# Side-chain changes in a nanobody designed against a PqqD family chaperone

The target is a PqqD family chaperone of lasso peptide biosynthesis from Oscillatoriales. Its site combines strand residues, an adjoining loop and one face of a helix. The binder is a 112-residue nanobody. Nothing here has been tested experimentally; all structures and effects are model-based predictions.

Target sequence: MITQQSVVTIAPDRLASELEGEMVVLDLKSGAYYGLNEVGTDIWKAIEEPKSVSEVIEIVVTKYDVEKEQCKQDTIALLQELEATGLIEVKDAAMA

Starting nanobody: EVQLVESGGGLVQAGGSLRLSCVASGIAGLSLDMAWYRQPPGNERDWVATIRPRIKGYADSVKGRFTVSRDNAKNTLYLQMNSLEPEDTATYYCWDDALKIWGQGTLVTVSS

Structure prediction before any mutation:
Amino acid sequence: MITQQSVVTIAPDRLASELEGEMVVLDLKSGAYYGLNEVGTDIWKAIEEPKSVSEVIEIVVTKYDVEKEQCKQDTIALLQELEATGLIEVKDAAMA
Amino acid sequence: EVQLVESGGGLVQAGGSLRLSCVASGIAGLSLDMAWYRQPPGNERDWVATIRPRIKGYADSVKGRFTVSRDNAKNTLYLQMNSLEPEDTATYYCWDDALKIWGQGTLVTVSS
Repeated sequence: MITQQSVVTIAPDRLASELEGEMVVLDLKSGAYYGLNEVGTDIWKAIEEPKSVSEVIEIVVTKYDVEKEQCKQDTIALLQELEATGLIEVKDAAMA
Repeated sequence: EVQLVESGGGLVQAGGSLRLSCVASGIAGLSLDMAWYRQPPGNERDWVATIRPRIKGYADSVKGRFTVSRDNAKNTLYLQMNSLEPEDTATYYCWDDALKIWGQGTLVTVSS
């Protein structure tokens, strides 16, 4: 379960390259590849170093100048998509 | 009751293109998480492509040749298949990951 305190990291064995403003991520084990839209590309770049979900939300809010609650919902939804596809790992590092 | 109906399959020569459609019936329409699979003759179903609201994914075997898309107003999922090869011959199925249902399939035959 992803919360604002969760820490997200890029899953191992993933290579990413930006093509025409959209990130393309290759899963080295399966050879599958994934395309991210513009917002997803920005989030991917932001988490190239591990970050809490709240840190990711603030980066997106600052860049896109959008209403904060909508940005939070969209960011969490995208992180859930990335986790479901196996592109990121989520740790509840602050939780017992 | 929700049903998925694929169409657009047929016989095409290698190098050709086809666009498959998958129309969702019922009130809910297409779910947010949809996929295409294919079953070559005598083999198991293989994943081809996935579409989520912000992520699209593709199997290595179709890299750069296939594009998944959707039209929510028409409750229709598409698979654009370019540069078709004989190895792409299969029955193609639409998959709704939220409802866990399959379409009935559409046959694609690619001749050399």

Numbering runs sequentially along each chain, without an antibody scheme. The site includes target Val24 and Gly31 to Leu36 in strands, Asn37 in the loop, and Leu78, Glu81, Leu82 and Thr85 on the helix. Binder CDR2 forms backbone hydrogen bonds with the target, pairing its Arg54, Lys56 and Tyr58 with Asn37, Gly35 and Tyr33, respectively.

Each candidate is built on and compared with the reference, the best design up to that point, initially the starting nanobody.

## R54E

R54E is predicted to bind far more loosely than the reference. Binder Arg54 forms salt bridges with target Asp74 and Glu81 and packs against Asn37 and Leu78. Glutamate yields no reliable binding geometry, plausibly because it brings a negative charge up to two acidic residues.

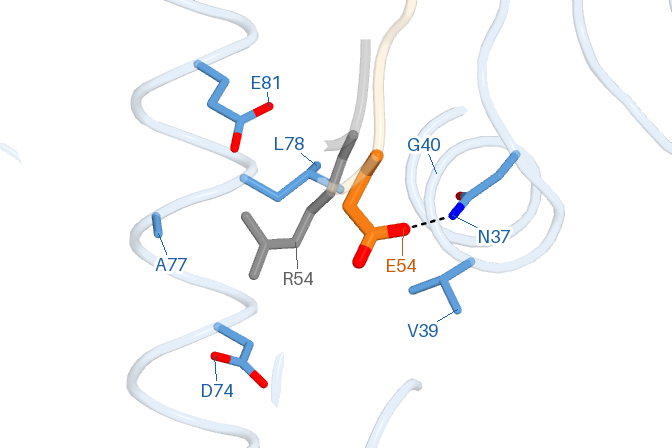
R54E near target Asn37, Asp74, Leu78 and Glu81, with the old side chain gray, the new one orange and target residues blue. The close-ups each come from a single predicted structure, whose polar contacts are dashed; a bond that most other predictions lack is treated as absent in the text.

## G57K+Y58L

In the G57K+Y58L variant, predicted recognition of the target is much poorer. Binder Gly57 only grazes target Tyr33 and Tyr34, while binder Tyr58 rests against Tyr33. The variant has no dependable placement. Crowding by lysine or loss of the aromatic ring could be responsible.

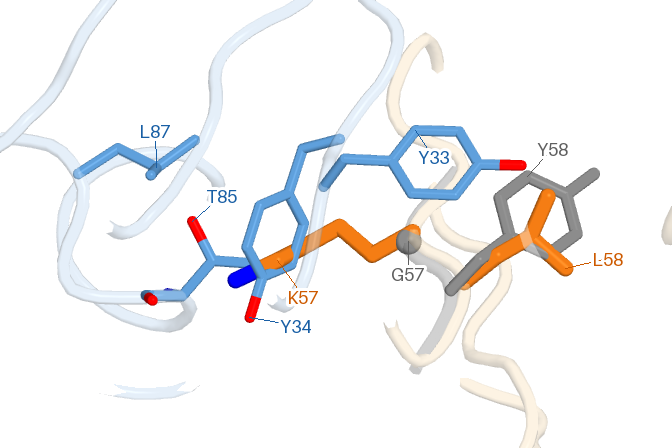
G57K+Y58L overlaid on the reference pose, near target Tyr33 and Tyr34.

## I55T

With I55T in place, modelled binding falls sharply. Binder Ile55 packs among target Tyr34, Leu36, Glu81, Leu82 and Thr85, between strand and helix. Threonine gives no convincing complex. It keeps the branched shape but is smaller and polar, probably a poor match for this largely hydrophobic pocket.

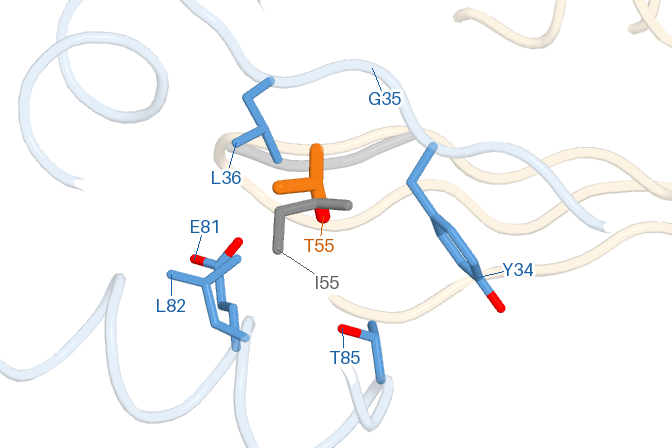
I55T overlaid on the reference pose, among target Tyr34, Leu36, Glu81 and Leu82.

## I55R+G57A

I55R+G57A is expected to weaken binding greatly. A long, charged side chain replaces binder Ile55, a methyl group is added beside target Tyr33 and Tyr34, and the binding mode becomes uncertain. Arginine seems ill suited to the pocket, although the two changes cannot be separated.

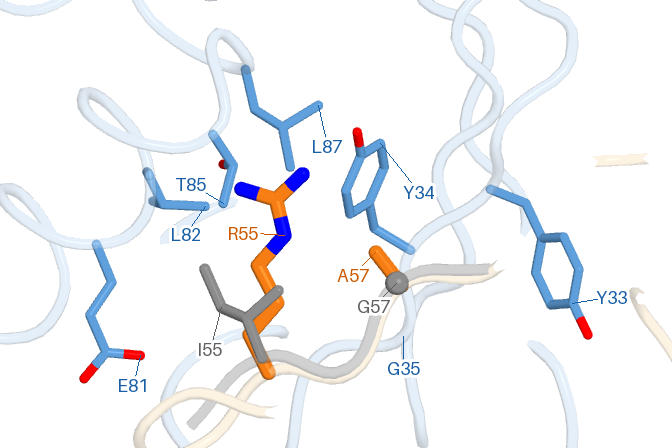
I55R+G57A overlaid on the reference pose, near target Tyr33, Tyr34, Glu81 and Leu82.

## R54Y+A59L

Predicted affinity following R54Y+A59L decreases steeply. Tyrosine cannot form the salt bridges of binder Arg54, and binder Ala59 has no steady target contact to lose. With no trustworthy complex to inspect, position 54 is the likelier cause, but an effect of leucine remains possible.

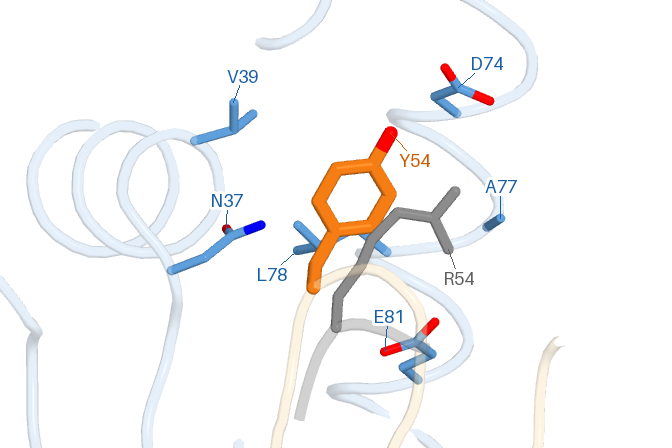
R54Y beside target Asn37, Asp74, Leu78 and Glu81.

## P53T+G57A

Introduced into this binder, P53T+G57A is a major setback for predicted binding. Binder Pro53 lies against target Glu81, and the variant cannot be placed with confidence. Replacing both a proline and a glycine may alter the shape CDR2 prefers.

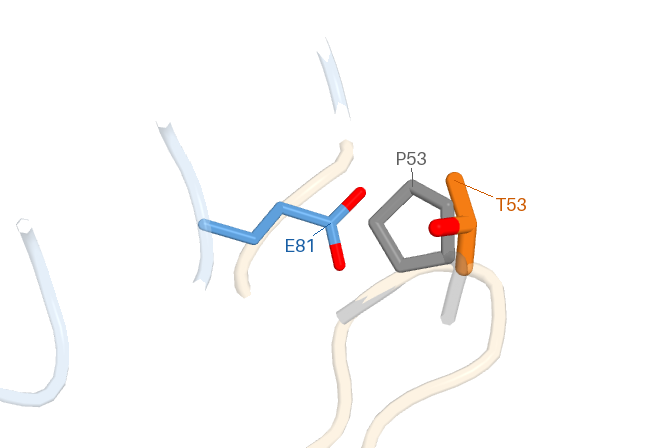
P53T overlaid on the reference pose, beside target Glu81.

## G57S+Y58W

G57S+Y58W is predicted to bind more tightly than the reference. Binder Ser57 packs against target Tyr34. Binder Trp58 keeps the backbone hydrogen bond and packing with target Tyr33 and extends to Val24, Tyr34 and Gly35. Elsewhere, binder Asp60 trades target Gly31 for Tyr33, and binder Ile55 loses target Thr85.

The larger ring plausibly covers more of the strand surface, though neither change is tried alone. Both are carried forward as the new reference.

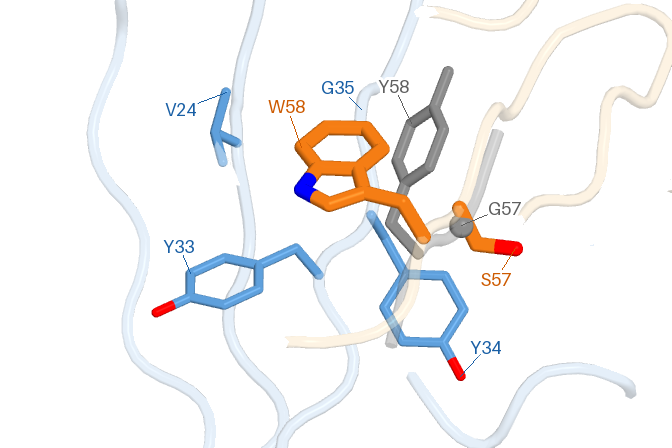
G57S+Y58W against target Val24, Tyr33, Tyr34 and Gly35.

## I55L

In the I55L variant, modelled recognition is far poorer. Leucine retains target Leu36 and Leu82 and makes a backbone hydrogen bond to Glu81, but loses the packing of binder Ile55 against target Tyr34 and Glu81. Because the two side chains are isomers, the pocket appears to select for shape as well as hydrophobicity.

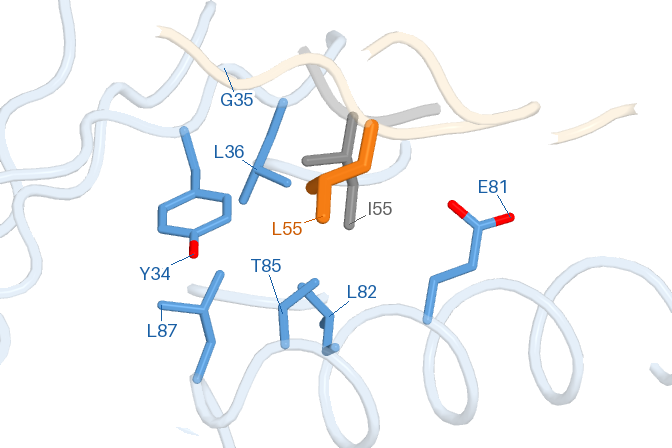
I55L among target Tyr34, Leu36, Glu81 and Leu82.

## R54N

With R54N in place, predicted binding rises. The salt bridges from binder Arg54 to target Asp74 and Glu81 disappear. Asparagine instead hydrogen-bonds to and packs against target Asn37 and Glu81, adds a backbone hydrogen bond to Glu81, and keeps both the Leu78 contact and the backbone pairing with Asn37.

A short, neutral amide seems to link loop and helix well enough to make a positive charge unnecessary. R54N joins the reference.

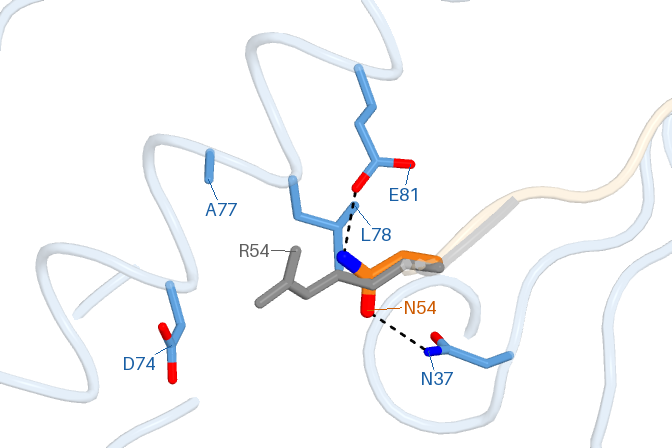
R54N near target Asn37, Asp74, Leu78 and Glu81.

## P53R

P53R weakens binding in the prediction. Arginine gains a salt bridge to target Asp74 and a backbone hydrogen bond to Glu81, but the packing of binder Pro53 on that glutamate is lost. The new bonds apparently do not compensate, perhaps because proline also stiffens CDR2.

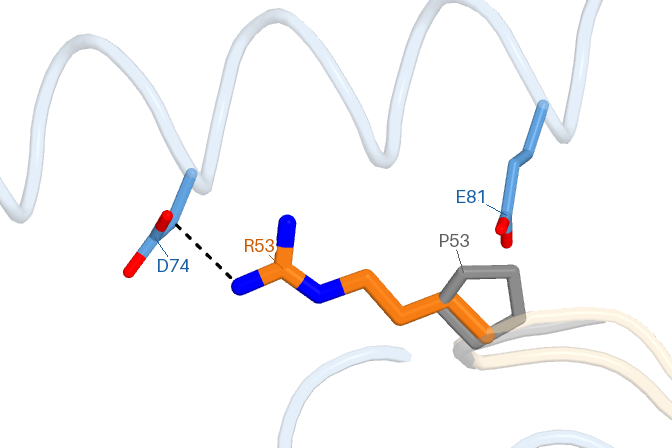
P53R beside target Asp74 and Glu81.

## S57I

Computed affinity following S57I decreases greatly. Isoleucine contacts target Tyr34, as binder Ser57 does, while binder Ile55 loses the backbone hydrogen bond to target Glu81 that it makes in the current reference. Added bulk may nudge CDR2 out of position, but the contacts only partly explain so large an effect.

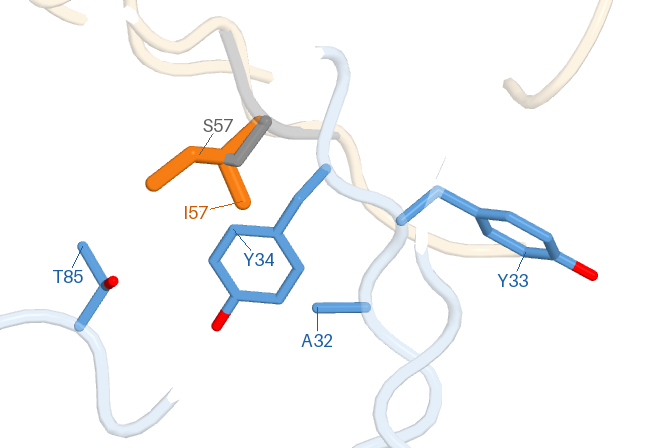
S57I near target Ala32, Tyr33, Tyr34 and Thr85.

## I55E+W58K

I55E+W58K is a severe setback for modelled binding. Charged side chains replace binder Ile55 in the pocket and binder Trp58 on the strands, and no credible complex emerges. Either could suffice; glutamate would also sit close to the like charge of target Glu81.

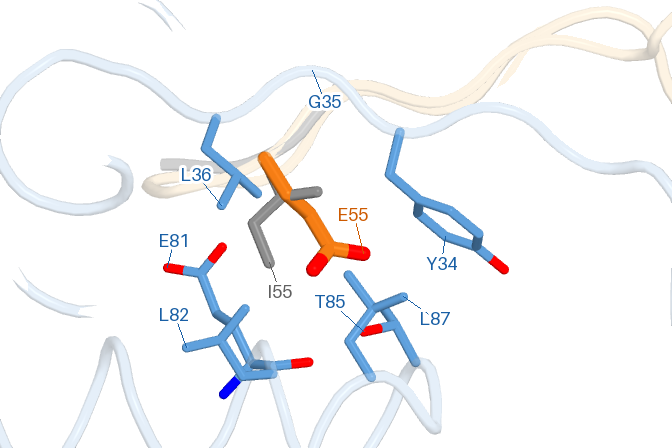
I55E overlaid on the reference pose, among target Tyr34, Leu36, Glu81 and Leu82.

## N54R+I55T

N54R+I55T is predicted to be a much looser binder than the reference. Binder Arg54 forms a salt bridge with target Glu81 and touches Ala77 and Leu78, but the contacts with Asn37 vanish. Binder Thr55 hydrogen-bonds to target Glu81 and keeps Leu36, while losing Tyr34 and Leu82. Binder Arg52 replaces Pro53 against that glutamate.

Each change is also predicted to be unfavorable alone in an earlier background, so both probably contribute.

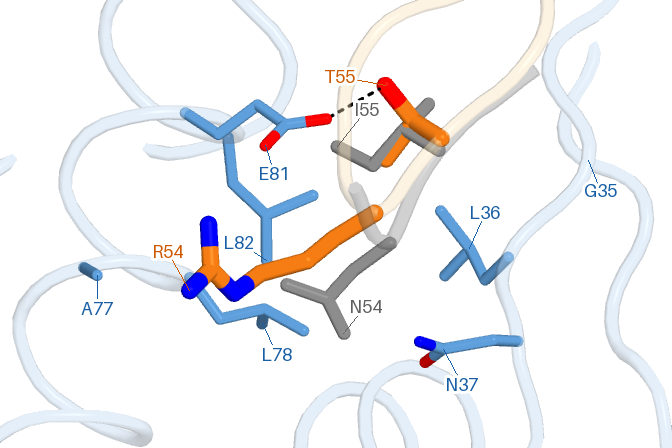
N54R+I55T near target Leu36, Asn37, Leu78, Glu81 and Leu82.

## N54I+K56H

In the N54I+K56H variant, predicted recognition is much poorer, and no reliable arrangement is found. Isoleucine cannot make the side-chain hydrogen bonds of binder Asn54 to target Asn37 and Glu81. Binder Lys56 pairs with target Gly35 through its backbone, which histidine could in principle preserve; its share of the effect is unknown.

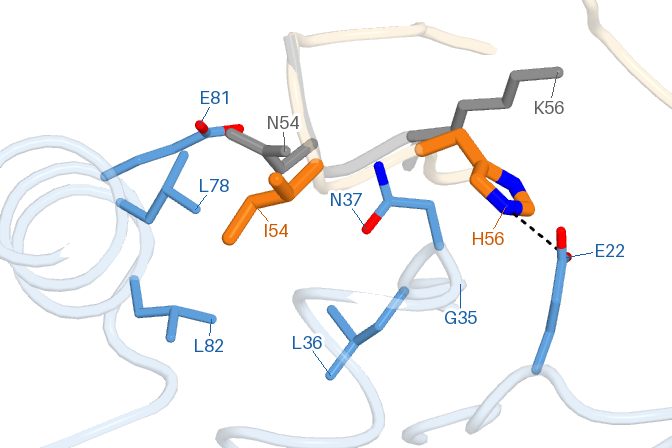
N54I+K56H near target Glu22, Gly35, Asn37 and Glu81.

## K56P

With K56P in place, modelled binding falls heavily. Binder Lys56 makes a backbone hydrogen bond with target Gly35, whereas the variant finds no settled position. Proline lacks an amide hydrogen and restricts the chain, so it probably disrupts the backbone pairing.

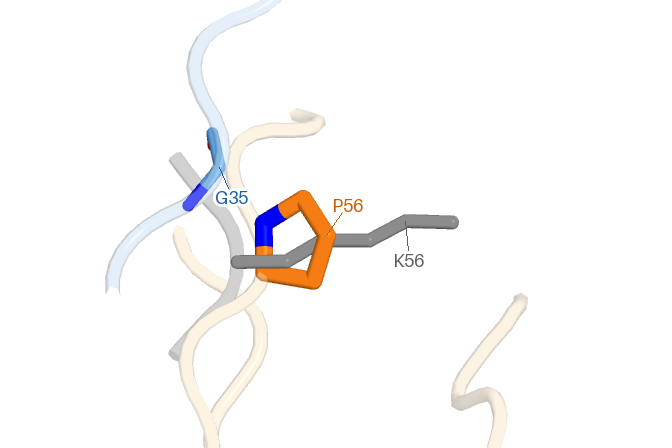
K56P overlaid on the reference pose, beside target Gly35.

## P53H+I55K

P53H+I55K is expected to weaken binding severely. The variant gives up binder Pro53, which rests on target Glu81, and binder Ile55, which fills the pocket, leaving the geometry unresolved. Lysine probably fits poorly between target Leu36 and Leu82, but histidine may add to the loss.

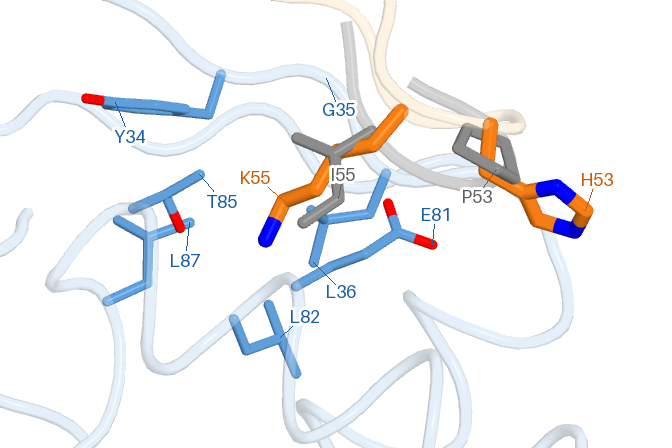
P53H+I55K overlaid on the reference pose, near target Tyr34, Leu36, Glu81 and Leu82.

## W58N

Predicted affinity following W58N decreases sharply. Asparagine keeps the backbone hydrogen bond with target Tyr33 but none of the packing of binder Trp58 against target Val24, Tyr33, Tyr34 and Gly35. The nanobody shifts, and its Asp60 loses contact with target Tyr33. Backbone pairing here appears to need support from a broad side chain.

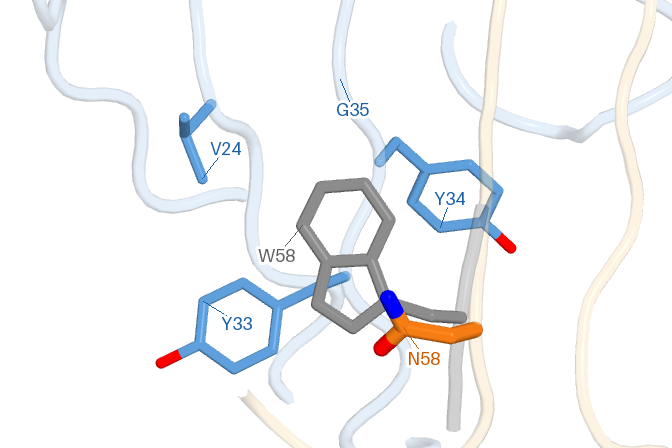
W58N near target Val24, Tyr33, Tyr34 and Gly35.

## The resulting design

The best design carries R54N+G57S+Y58W. It is predicted to bind far better than the starting nanobody, and its interface is modelled with confidence.

Final sequence: EVQLVESGGGLVQAGGSLRLSCVASGIAGLSLDMAWYRQPPGNERDWVATIRPNIKSWADSVKGRFTVSRDNAKNTLYLQMNSLEPEDTATYYCWDDALKIWGQGTLVTVSS

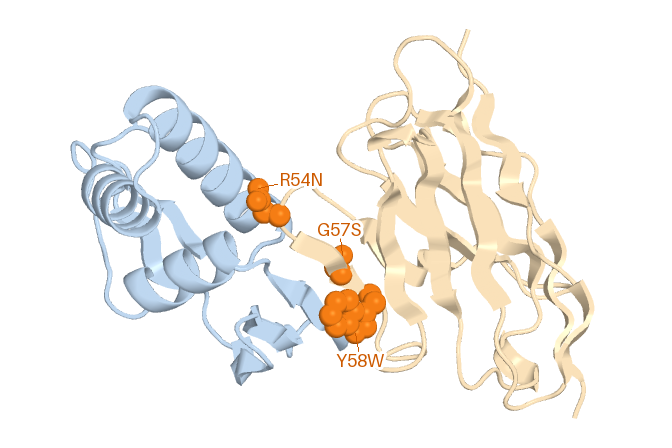
The final complex, with the target pale blue, the binder pale orange and the side chains that differ from the start as orange spheres.

## What the target asks of a binder

The predictions favor a CDR2 whose positions 54, 56 and 58 pair through the backbone with target Asn37, Gly35 and Tyr33. Two hydrophobic binder residues appear to anchor it: isoleucine at 55, in the pocket lined by target Tyr34, Leu36 and Leu82, and a large aromatic at 58, where tryptophan reaches target Val24. At binder position 54 they favor asparagine, bridging target Asn37 and Glu81, over arginine. Proline is preferred at 53 and a small residue at 57, with serine accompanying the tryptophan. In the binder framework, Trp47 rests on target Ala32, while Asp60 and Lys63 meet target Tyr33.

The predictions argue against replacing binder Ile55, even with leucine, and against an acid at 54, proline at 56, bulk at 57 or a small polar residue at 58. Salt bridges to target Asp74 and Glu81 seem less valuable than close packing and intact backbone pairing.